Designing a minibinder against a phage helix-turn-helix protein

The starting design is a helical minibinder of 87 residues, and the modelling finds no reliable way for it to sit on its target, a helix-turn-helix domain protein from unclassified Caudoviricetes. Every structure and every effect on binding described here is computed, not measured.

Target sequence: MRFKLESIRSSWKMAKAISEPKPHHNKNPGKEDVLSALKSAPYGITIRDLMKKTGFVKGKVYRCINELVDHGVVIQKKRVGTSLFYFYIE

Starting binder: LEEKINELISLIQKYGSLVSIIISGEASENTFIEAIKTFDRLSVLFEEIEREAKGNKKILDRAVILDSIWDYYNGELYDYMRMVASQ

Predicted starting complex, target first:
């Protein structure tokens, strides 16, 4: 089981690197914009609204969220009807 | 345009299958590669459909439903990734 999880994590990093067309993945200048948008919406925000607020495409928004979580930012997900809301938790 | 909508439906079904494999813990490296490729194709296809619909409400309403399904799967993947990261 432990080898399987480490393999999955390694595979995800490799697949993420292949899908990114630029070498800027070591520095993601957009994650602070996404964090700011999350903080400005204390009752939660959808991916579509994050896209509108940041001007980022959906994939970049998700990559930014994943990087924030990887660096210890707590972001909770809640489904309301057919929509998913993401919450910054202090 | 109908052909693109049918492709969109097929790709969302494919994406859901890939996410299911990932969250079950049975994913290979190729599973992740295919999920990312499918995600990227979905992004392009949604943009094309929204542009070609030219405000047609029937088409756009279908696209909204499919977008919600896509983000449902992305939410399931998000939960899985948080769980893996916490271990």
């Amino acid at each position: 089981m432990r080898f399987k999880l480490e393999s999955i994590r390694s595979s995800w990093k490799m697949a993420k690197a292949i899908s990114e067309p630029k070498p800027h993945h070591n520095k993601n200048p957009g994650k602070e914009d996404v964090l700011s948008a999350l903080k400005s919406a204390p009752y939660g925000i959808t991916i579509r609204d994050l896209m509108k607020k940041t001007g980022f495409v959906k994939g970049k928004v998700y990559r930014c969220i994943n990087e924030l979580v990887d660096h210890g930012v707590v972001i909770q997900k809640k489904r309301v009807g057919t929509s998913l809301f993401y919450f910054y938790i202090e | 345009l109908e052909e693109k909508i049918n492709e969109l439906i097929s790709l969302i079904q494919k994406y859901g299958s890939l996410v299911s494999i990932i969250i079950s813990g049975e994913a290979s490296e190729n599973t992740f590669i295919e999920a990312i490729k499918t995600f990227d194709r979905l992004s392009v296809l949604f943009e094309e459909i929204e542009r070609e619909a030219k405000g047609n409400k029937k088409i756009l309403d279908r696209a909204v439903i499919l977008d919600s399904i896509w983000d449902y799967y992305n939410g399931e993947l998000y939960d899985y990734m948080r769980m893996v990261a916490s271990q």

Each mutant is built on the best design so far, called the parent, and compared with it. All substitutions are in the binder.

Problem: V64H puts histidine in place of Val64 in helix 3. With the starting design unplaced, the valine has no contacts to assign. How does V64H look for binding?

Solution: Very promising: predicted binding improves greatly, and this mutant becomes the parent. His64 lies against the target's Arg48 and hydrogen-bonds to it. Histidine offers a flat ring and a hydrogen-bond acceptor, both absent from valine, which may help anchor the helix.

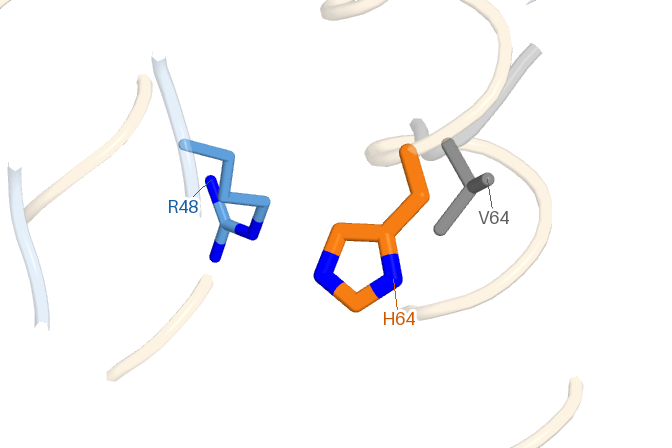
V64H beside the target's Arg48, with the old side chain gray, the new one orange and target residues blue. The close-ups each come from a single predicted structure, whose polar contacts are dashed; only those that persist from model to model count as bonds in the text.

Problem: Ile36, in helix 2, rests against the target's Ile18. Would the I36F mutant be preferred over the parent for engaging the target?

Solution: No, the parent is predicted to bind far better. The mutant has no dependable placement. The larger ring may fit poorly in this parent's arrangement.

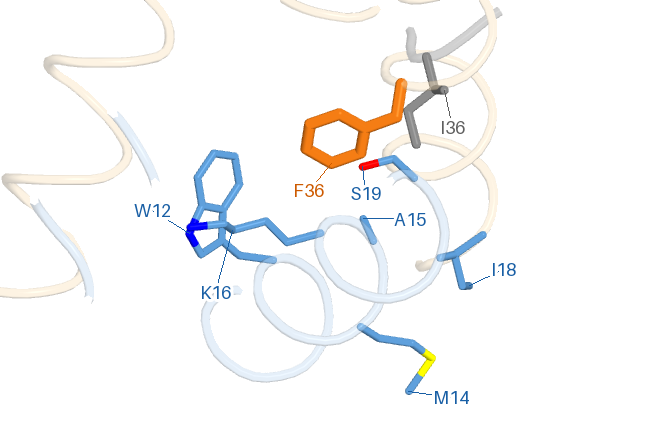
I36F with the target's Met14, Ala15, Ile18 and Ser19.

Problem: In helix 3, Asn74 leans on the target's Tyr62, and Val84 on its Trp12. If N74D+V84L were the only difference from the parent, would binding remain the same?

Solution: No, it is predicted to fall sharply, and the docking becomes uncertain. A charge beside the tyrosine ring could be costly, but the longer leucine could also contribute.

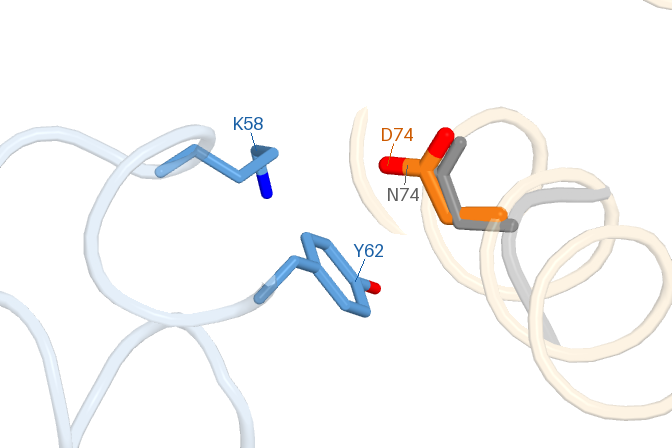
N74D, laid onto the parent's pose, near the target's Lys58 and Tyr62.

Problem: N74D+G75E changes Asn74, which touches the target's Tyr62, and its neighbor Gly75, which grazes the target's Lys77, Leu84 and Tyr86. Is this bad news for binding?

Solution: Yes, predicted binding suffers badly, with no settled arrangement. Glutamate might lack room at 75. Both N74D mutants fare poorly, which casts suspicion on that substitution, though neither isolates it.

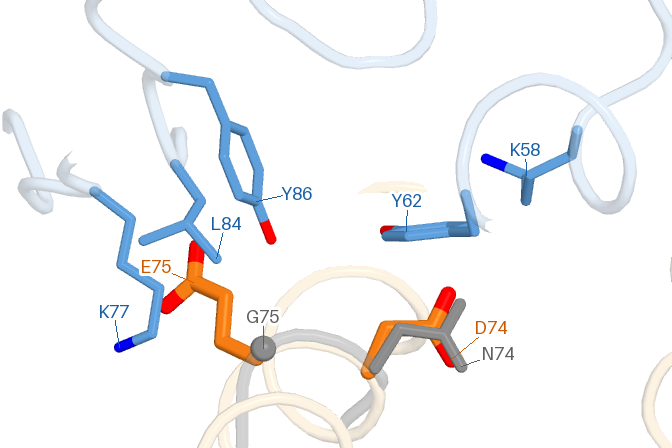
N74D+G75E, laid onto the parent's pose, with the target's Tyr62, Lys77, Leu84 and Tyr86.

Problem: Ser43, in helix 2, makes no lasting contact with the target. Does S43D give the binder better affinity than the parent has?

Solution: No, predicted affinity is much poorer. Asp43 meets the target's Val57 and hydrogen-bonds to its Gly59 backbone, but the binder moves. Its Phe32 and Leu77 reach the target's Trp12, while Phe32 leaves the target's Met14 and Ala15, and Ile36 leaves Ile18. The new contacts apparently fail to repay those lost.

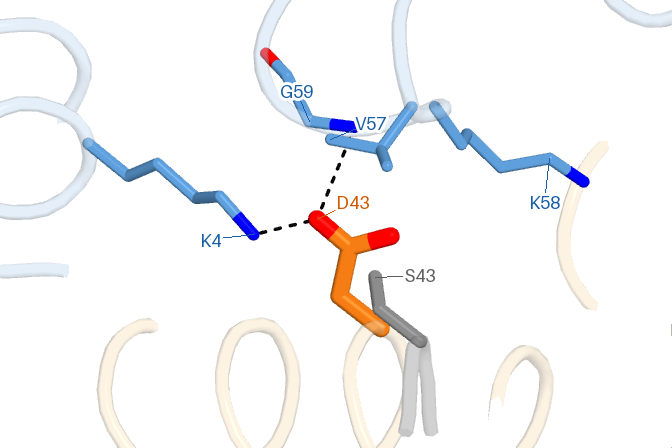
S43D with the target's Val57, Lys58 and Gly59.

Problem: Glu50 in helix 2 forms a salt bridge with the target's Arg48, and Asp79 in helix 3 forms one with its Lys77. True or false: E50P+D79K makes the binder weaker.

Solution: True, it is predicted to be much weaker and cannot be placed reliably. Both acids are gone, proline tends to disrupt a helix, and Lys79 would face a like charge. Any of these could be responsible.

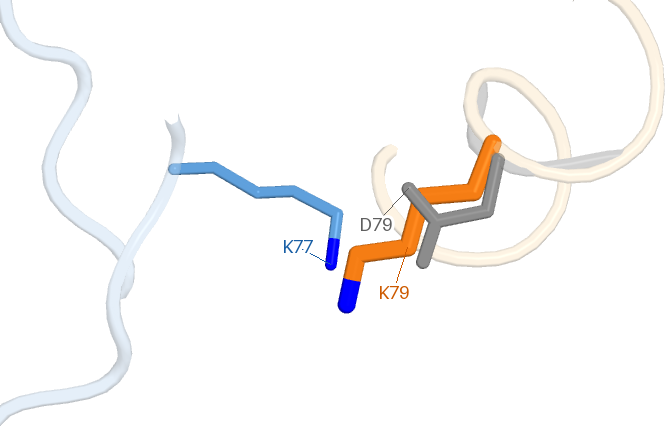
D79K, laid onto the parent's pose, near the target's Lys77.

Problem: N74F puts an aromatic ring where Asn74 meets the target's Tyr62. How does it look for binding?

Solution: Poor; predicted binding deteriorates greatly, leaving no convincing complex. Aromatic rings often pair well, but this single substitution suggests that the spot suits a compact, neutral, polar side chain.

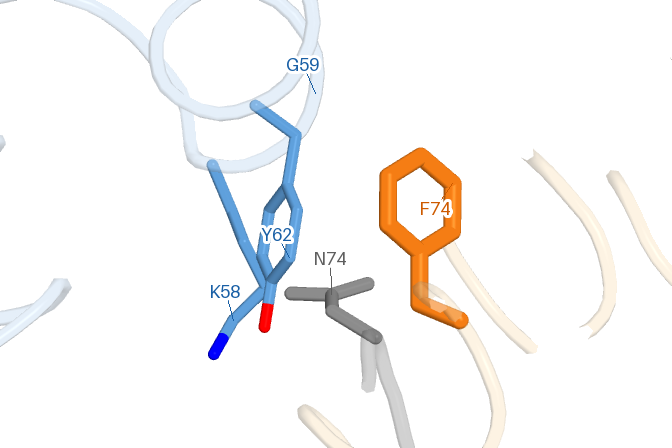
N74F with the target's Lys58, Gly59 and Tyr62.

Problem: Glu29, in helix 2, only brushes the target's Met14. Would E29L be preferred over the parent for engaging the target?

Solution: No, the parent is expected to bind far better, and the mutant's position is unresolved. So light a contact does not explain so large a loss.

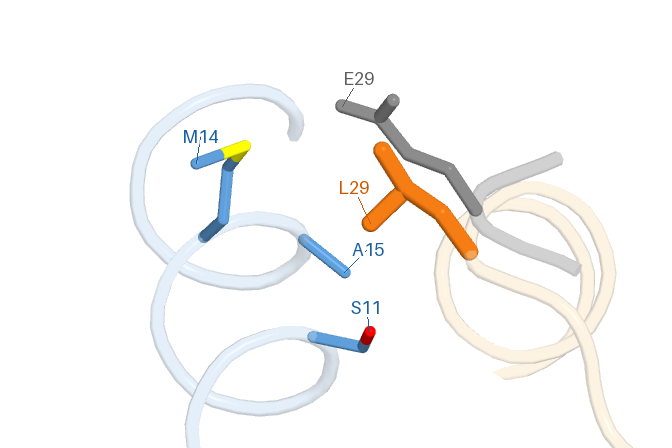
E29L with the target's Ser11, Met14 and Ala15.

Problem: In helix 3, Trp70 lies against the target's Lys58, and Asn74 against its Tyr62. If W70D+N74M were the only difference from the parent, would binding remain the same?

Solution: No, predicted binding drops steeply and no clear pose remains. Aspartate could pair with the lysine, but it gives up the broad ring that can shelter a lysine side chain. Losing Asn74 may matter as much or more.

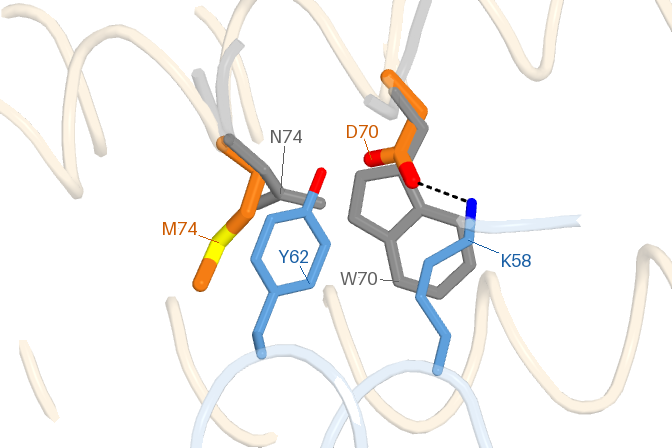
W70D+N74M with the target's Lys58 and Tyr62.

Problem: Phe32, in helix 2, sits against the target's Ser11, Met14 and Ala15. Is F32L bad news for binding?

Solution: Yes, computed binding suffers heavily, and the binder finds no firm seat. Leucine is still hydrophobic, but probably covers this patch less well than a flat ring.

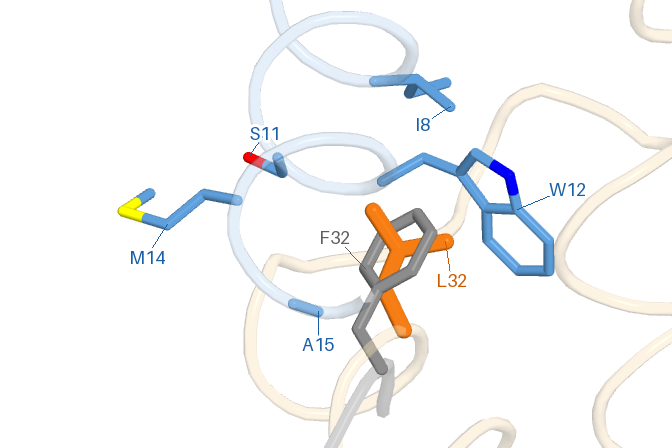
F32L with the target's Ser11, Trp12, Met14 and Ala15.

Problem: Ile36 in helix 2 contacts the target's Ile18, and Met81 in helix 3 contacts its Ala15. Does I36D+M81W give better affinity than the parent has?

Solution: No, predicted affinity is far poorer, with the placement in doubt. One substitution brings charge to a nonpolar contact and the other adds bulk; either could upset the fit.

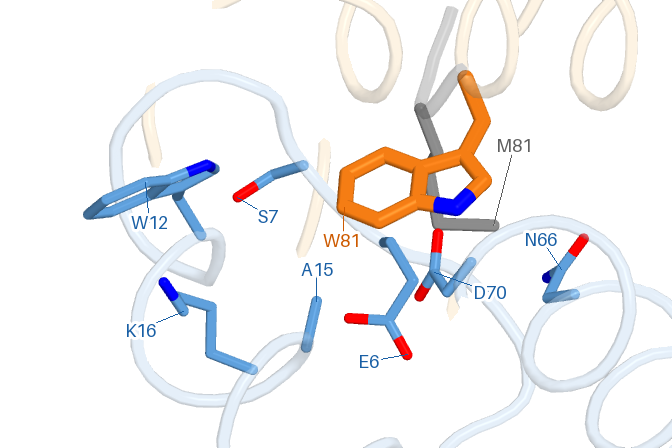
M81W with the target's Trp12, Ala15, Lys16, Asn66 and Asp70.

Problem: F32V puts valine where Phe32 covers the target's Ser11, Met14 and Ala15. True or false: this makes the binder weaker.

Solution: True, it is modelled as much weaker, with no trustworthy docking. Valine is shorter than leucine and less suited to a helix. Together, the two mutants suggest that hydrophobicity alone cannot replace the ring.

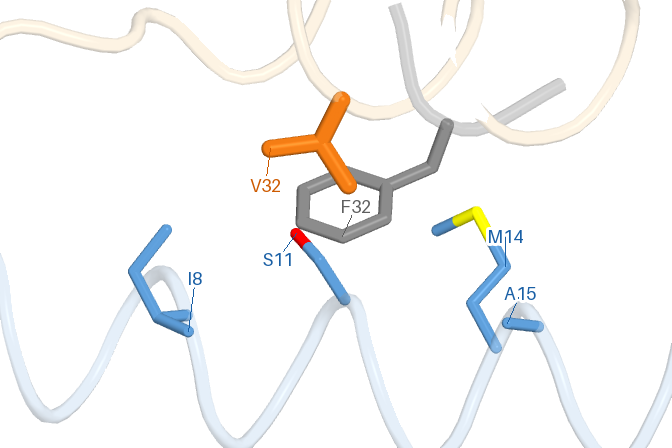
F32V with the target's Ile8, Ser11, Met14 and Ala15.

Problem: Gly25, in a loop, has no regular target contact, and Ser68, in helix 3, just skims the target's Thr82. How does G25L+S68D look for binding?

Solution: Promising: predicted binding improves, and this mutant becomes the parent. Asp68 forms a salt bridge with the target's Arg48, hydrogen-bonds to its Thr82 and Ser83, and nestles against Thr82. The binder's His64 gives up its hydrogen bond to Arg48, and Leu25 makes no consistent contact. An acid suits this basic, hydroxyl-rich corner and plausibly explains the gain, although an indirect effect of Leu25 cannot be excluded.

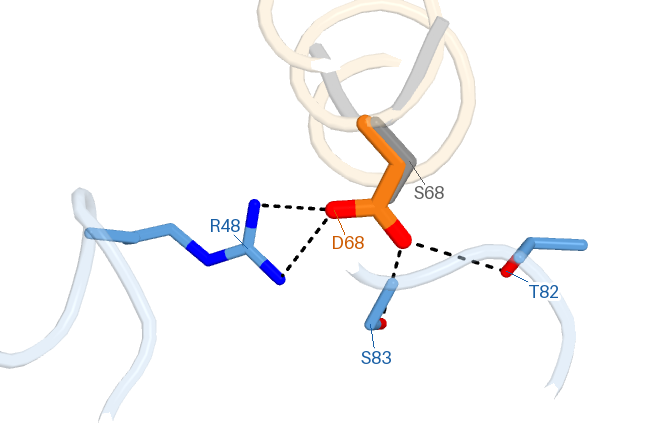
S68D with the target's Arg48, Thr82 and Ser83.

Problem: Ser28, in a loop, has no stable partner on the target, while Asp67, in helix 3, forms salt bridges with the target's Arg48 and Lys58. Would S28W+D67Y be preferred over the parent?

Solution: No, the parent is predicted to bind far better, and the mutant lacks a credible pose. Tyrosine cannot balance two positive charges, which is the likelier cause, though the bulky tryptophan may contribute.

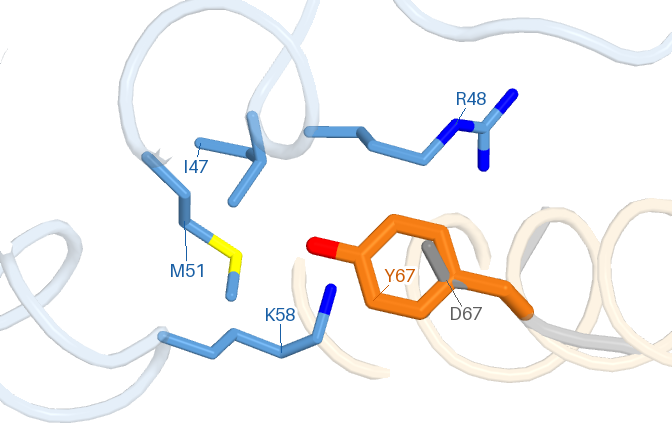
D67Y, laid onto the parent's pose, with the target's Ile47, Arg48, Met51 and Lys58.

Problem: Asp67 bridges the target's Arg48 and Lys58, and Gly75 lightly touches its Lys77, Leu84 and Tyr86. If D67T+G75F were the only difference from the parent, would binding remain the same?

Solution: No, it is expected to decrease greatly, and the complex becomes ill-defined. The charge at 67 is again missing, and phenylalanine may crowd the target's strands. The two effects cannot be separated.

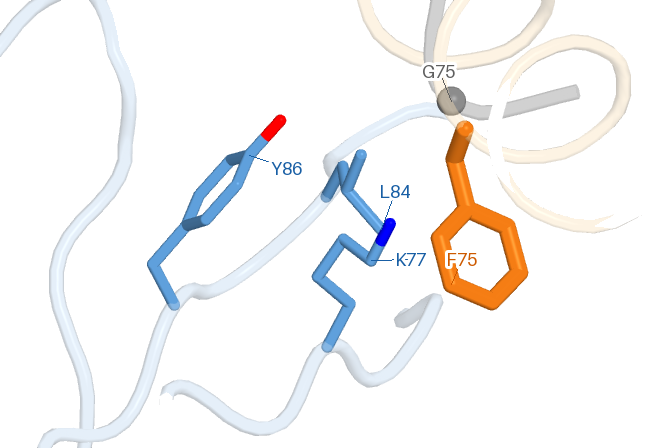
G75F with the target's Lys77, Leu84 and Tyr86.

Problem: In the current parent, Ile36 rests on the target's Ala17 and Ile18, and Gly75 grazes its Lys77, Leu84 and Tyr86. Is I36F+G75S bad news for binding?

Solution: No, good news: predicted binding rises, and this mutant becomes the parent. Ser75 hydrogen-bonds to the target's Lys77 and Tyr86, while Phe36 only brushes its Ser19. The binder resettles: Asp68 presses against the target's Ser83, and Asp71 meets its Lys58 and gains a backbone hydrogen bond with its Tyr62. The binder's Phe32, Phe39 and Tyr78 lose touch with the target's Ser11, Ile18 and Ile65, respectively.

Serine may be small enough to fit while supplying a useful hydroxyl. Since I36F alone did badly, G75S is the likelier source of the gain, but the parent has changed since then and serine is never tested alone.

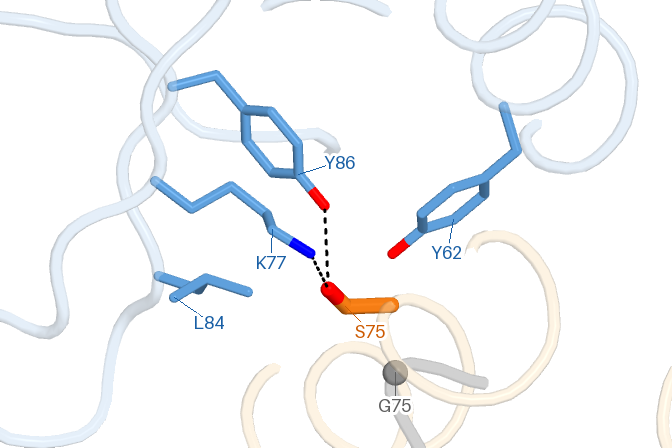
G75S with the target's Tyr62, Lys77, Leu84 and Tyr86.

Problem: Glu29 now lies against the target's Met14. Does E29L give better affinity than this parent has?

Solution: No, predicted affinity is poorer. Leu29 contacts the target's Ser11, Met14 and Ala15, and as the binder shifts, Phe32 reaches the target's Ile8 and Ser11, and Ile33 its Ala15. In helix 3, Tyr78 loses its backbone hydrogen bond with the target's Asn66, and Arg82 leaves the target's Asn66 and Asp70. Extra packing by helix 2 may pull helix 3 out of place, which could also account for the earlier E29L result.

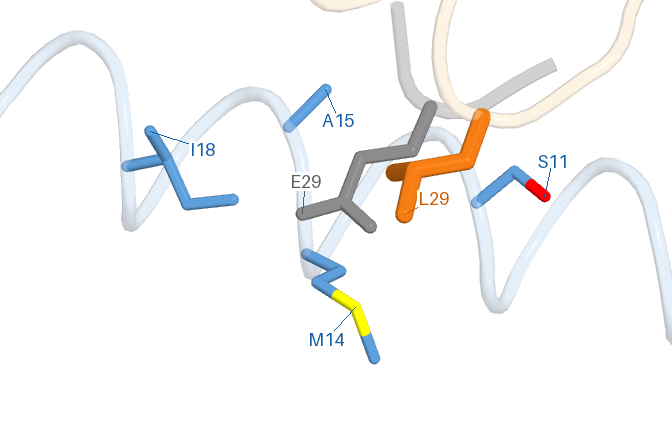
E29L with the target's Ser11, Met14, Ala15 and Ile18.

Problem: In helix 3, Tyr78 rests on the target's Tyr62 and shares a backbone hydrogen bond with its Asn66, while Asp79 pairs with its Lys77. True or false: Y78F+D79E makes the binder weaker.

Solution: False; predicted binding barely changes, and the parent is kept. Phe78 and Glu79 preserve all those contacts, although the binder moves and Ser75 loses its hydrogen bond to the target's Lys77. The ring and the negative charge seem to matter more than the tyrosine hydroxyl or the acid's length.

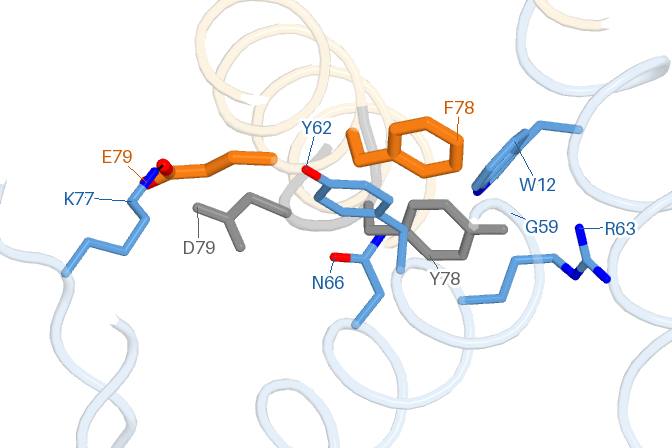
Y78F+D79E with the target's Tyr62, Arg63, Asn66 and Lys77.

The best design overall carries G25L+I36F+V64H+S68D+G75S. It is predicted to bind far better than the starting design, with a confidently modelled interface.

Final binder: LEEKINELISLIQKYGSLVSIIISLEASENTFIEAFKTFDRLSVLFEEIEREAKGNKKILDRAHILDDIWDYYNSELYDYMRMVASQ

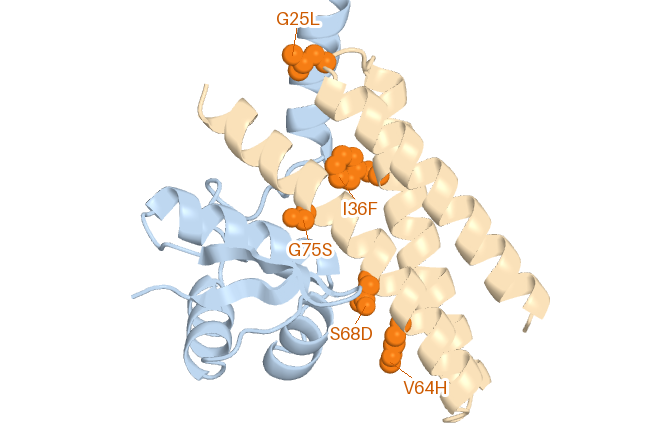
The final complex, with the target pale blue, the binder pale orange and side chains that differ from the start as orange spheres.

The predictions favor a binder whose helix 3 presents acids to the target's basic residues: Asp67 to Arg48 and Lys58, Asp68 to Arg48, Asp71 to Lys58, and aspartate or glutamate at 79 to Lys77. The binder's Arg82 supplies the opposite charge for the target's Asp70. Compact polar side chains fill in between, with Asn74 against the target's Tyr62 and Ser75 bonding to its Lys77 and Tyr86.

Rings provide much of the packing: His64 on the target's Arg48, Phe39 and Trp70 on its Lys58, tyrosine or phenylalanine at 78 on its Tyr62, and Phe32 on its Ala15. Several of these roles rest on modelled contacts or paired substitutions only.

The predictions disfavor smaller aliphatic residues at binder position 32, leucine at 29, aspartate at 43 and phenylalanine at 74. On less direct evidence, they also disfavor other replacements of Asn74, large side chains at 75, and losing the negative charge at 67 or 79. A new contact appears to help only if it does not cost more elsewhere in the interface.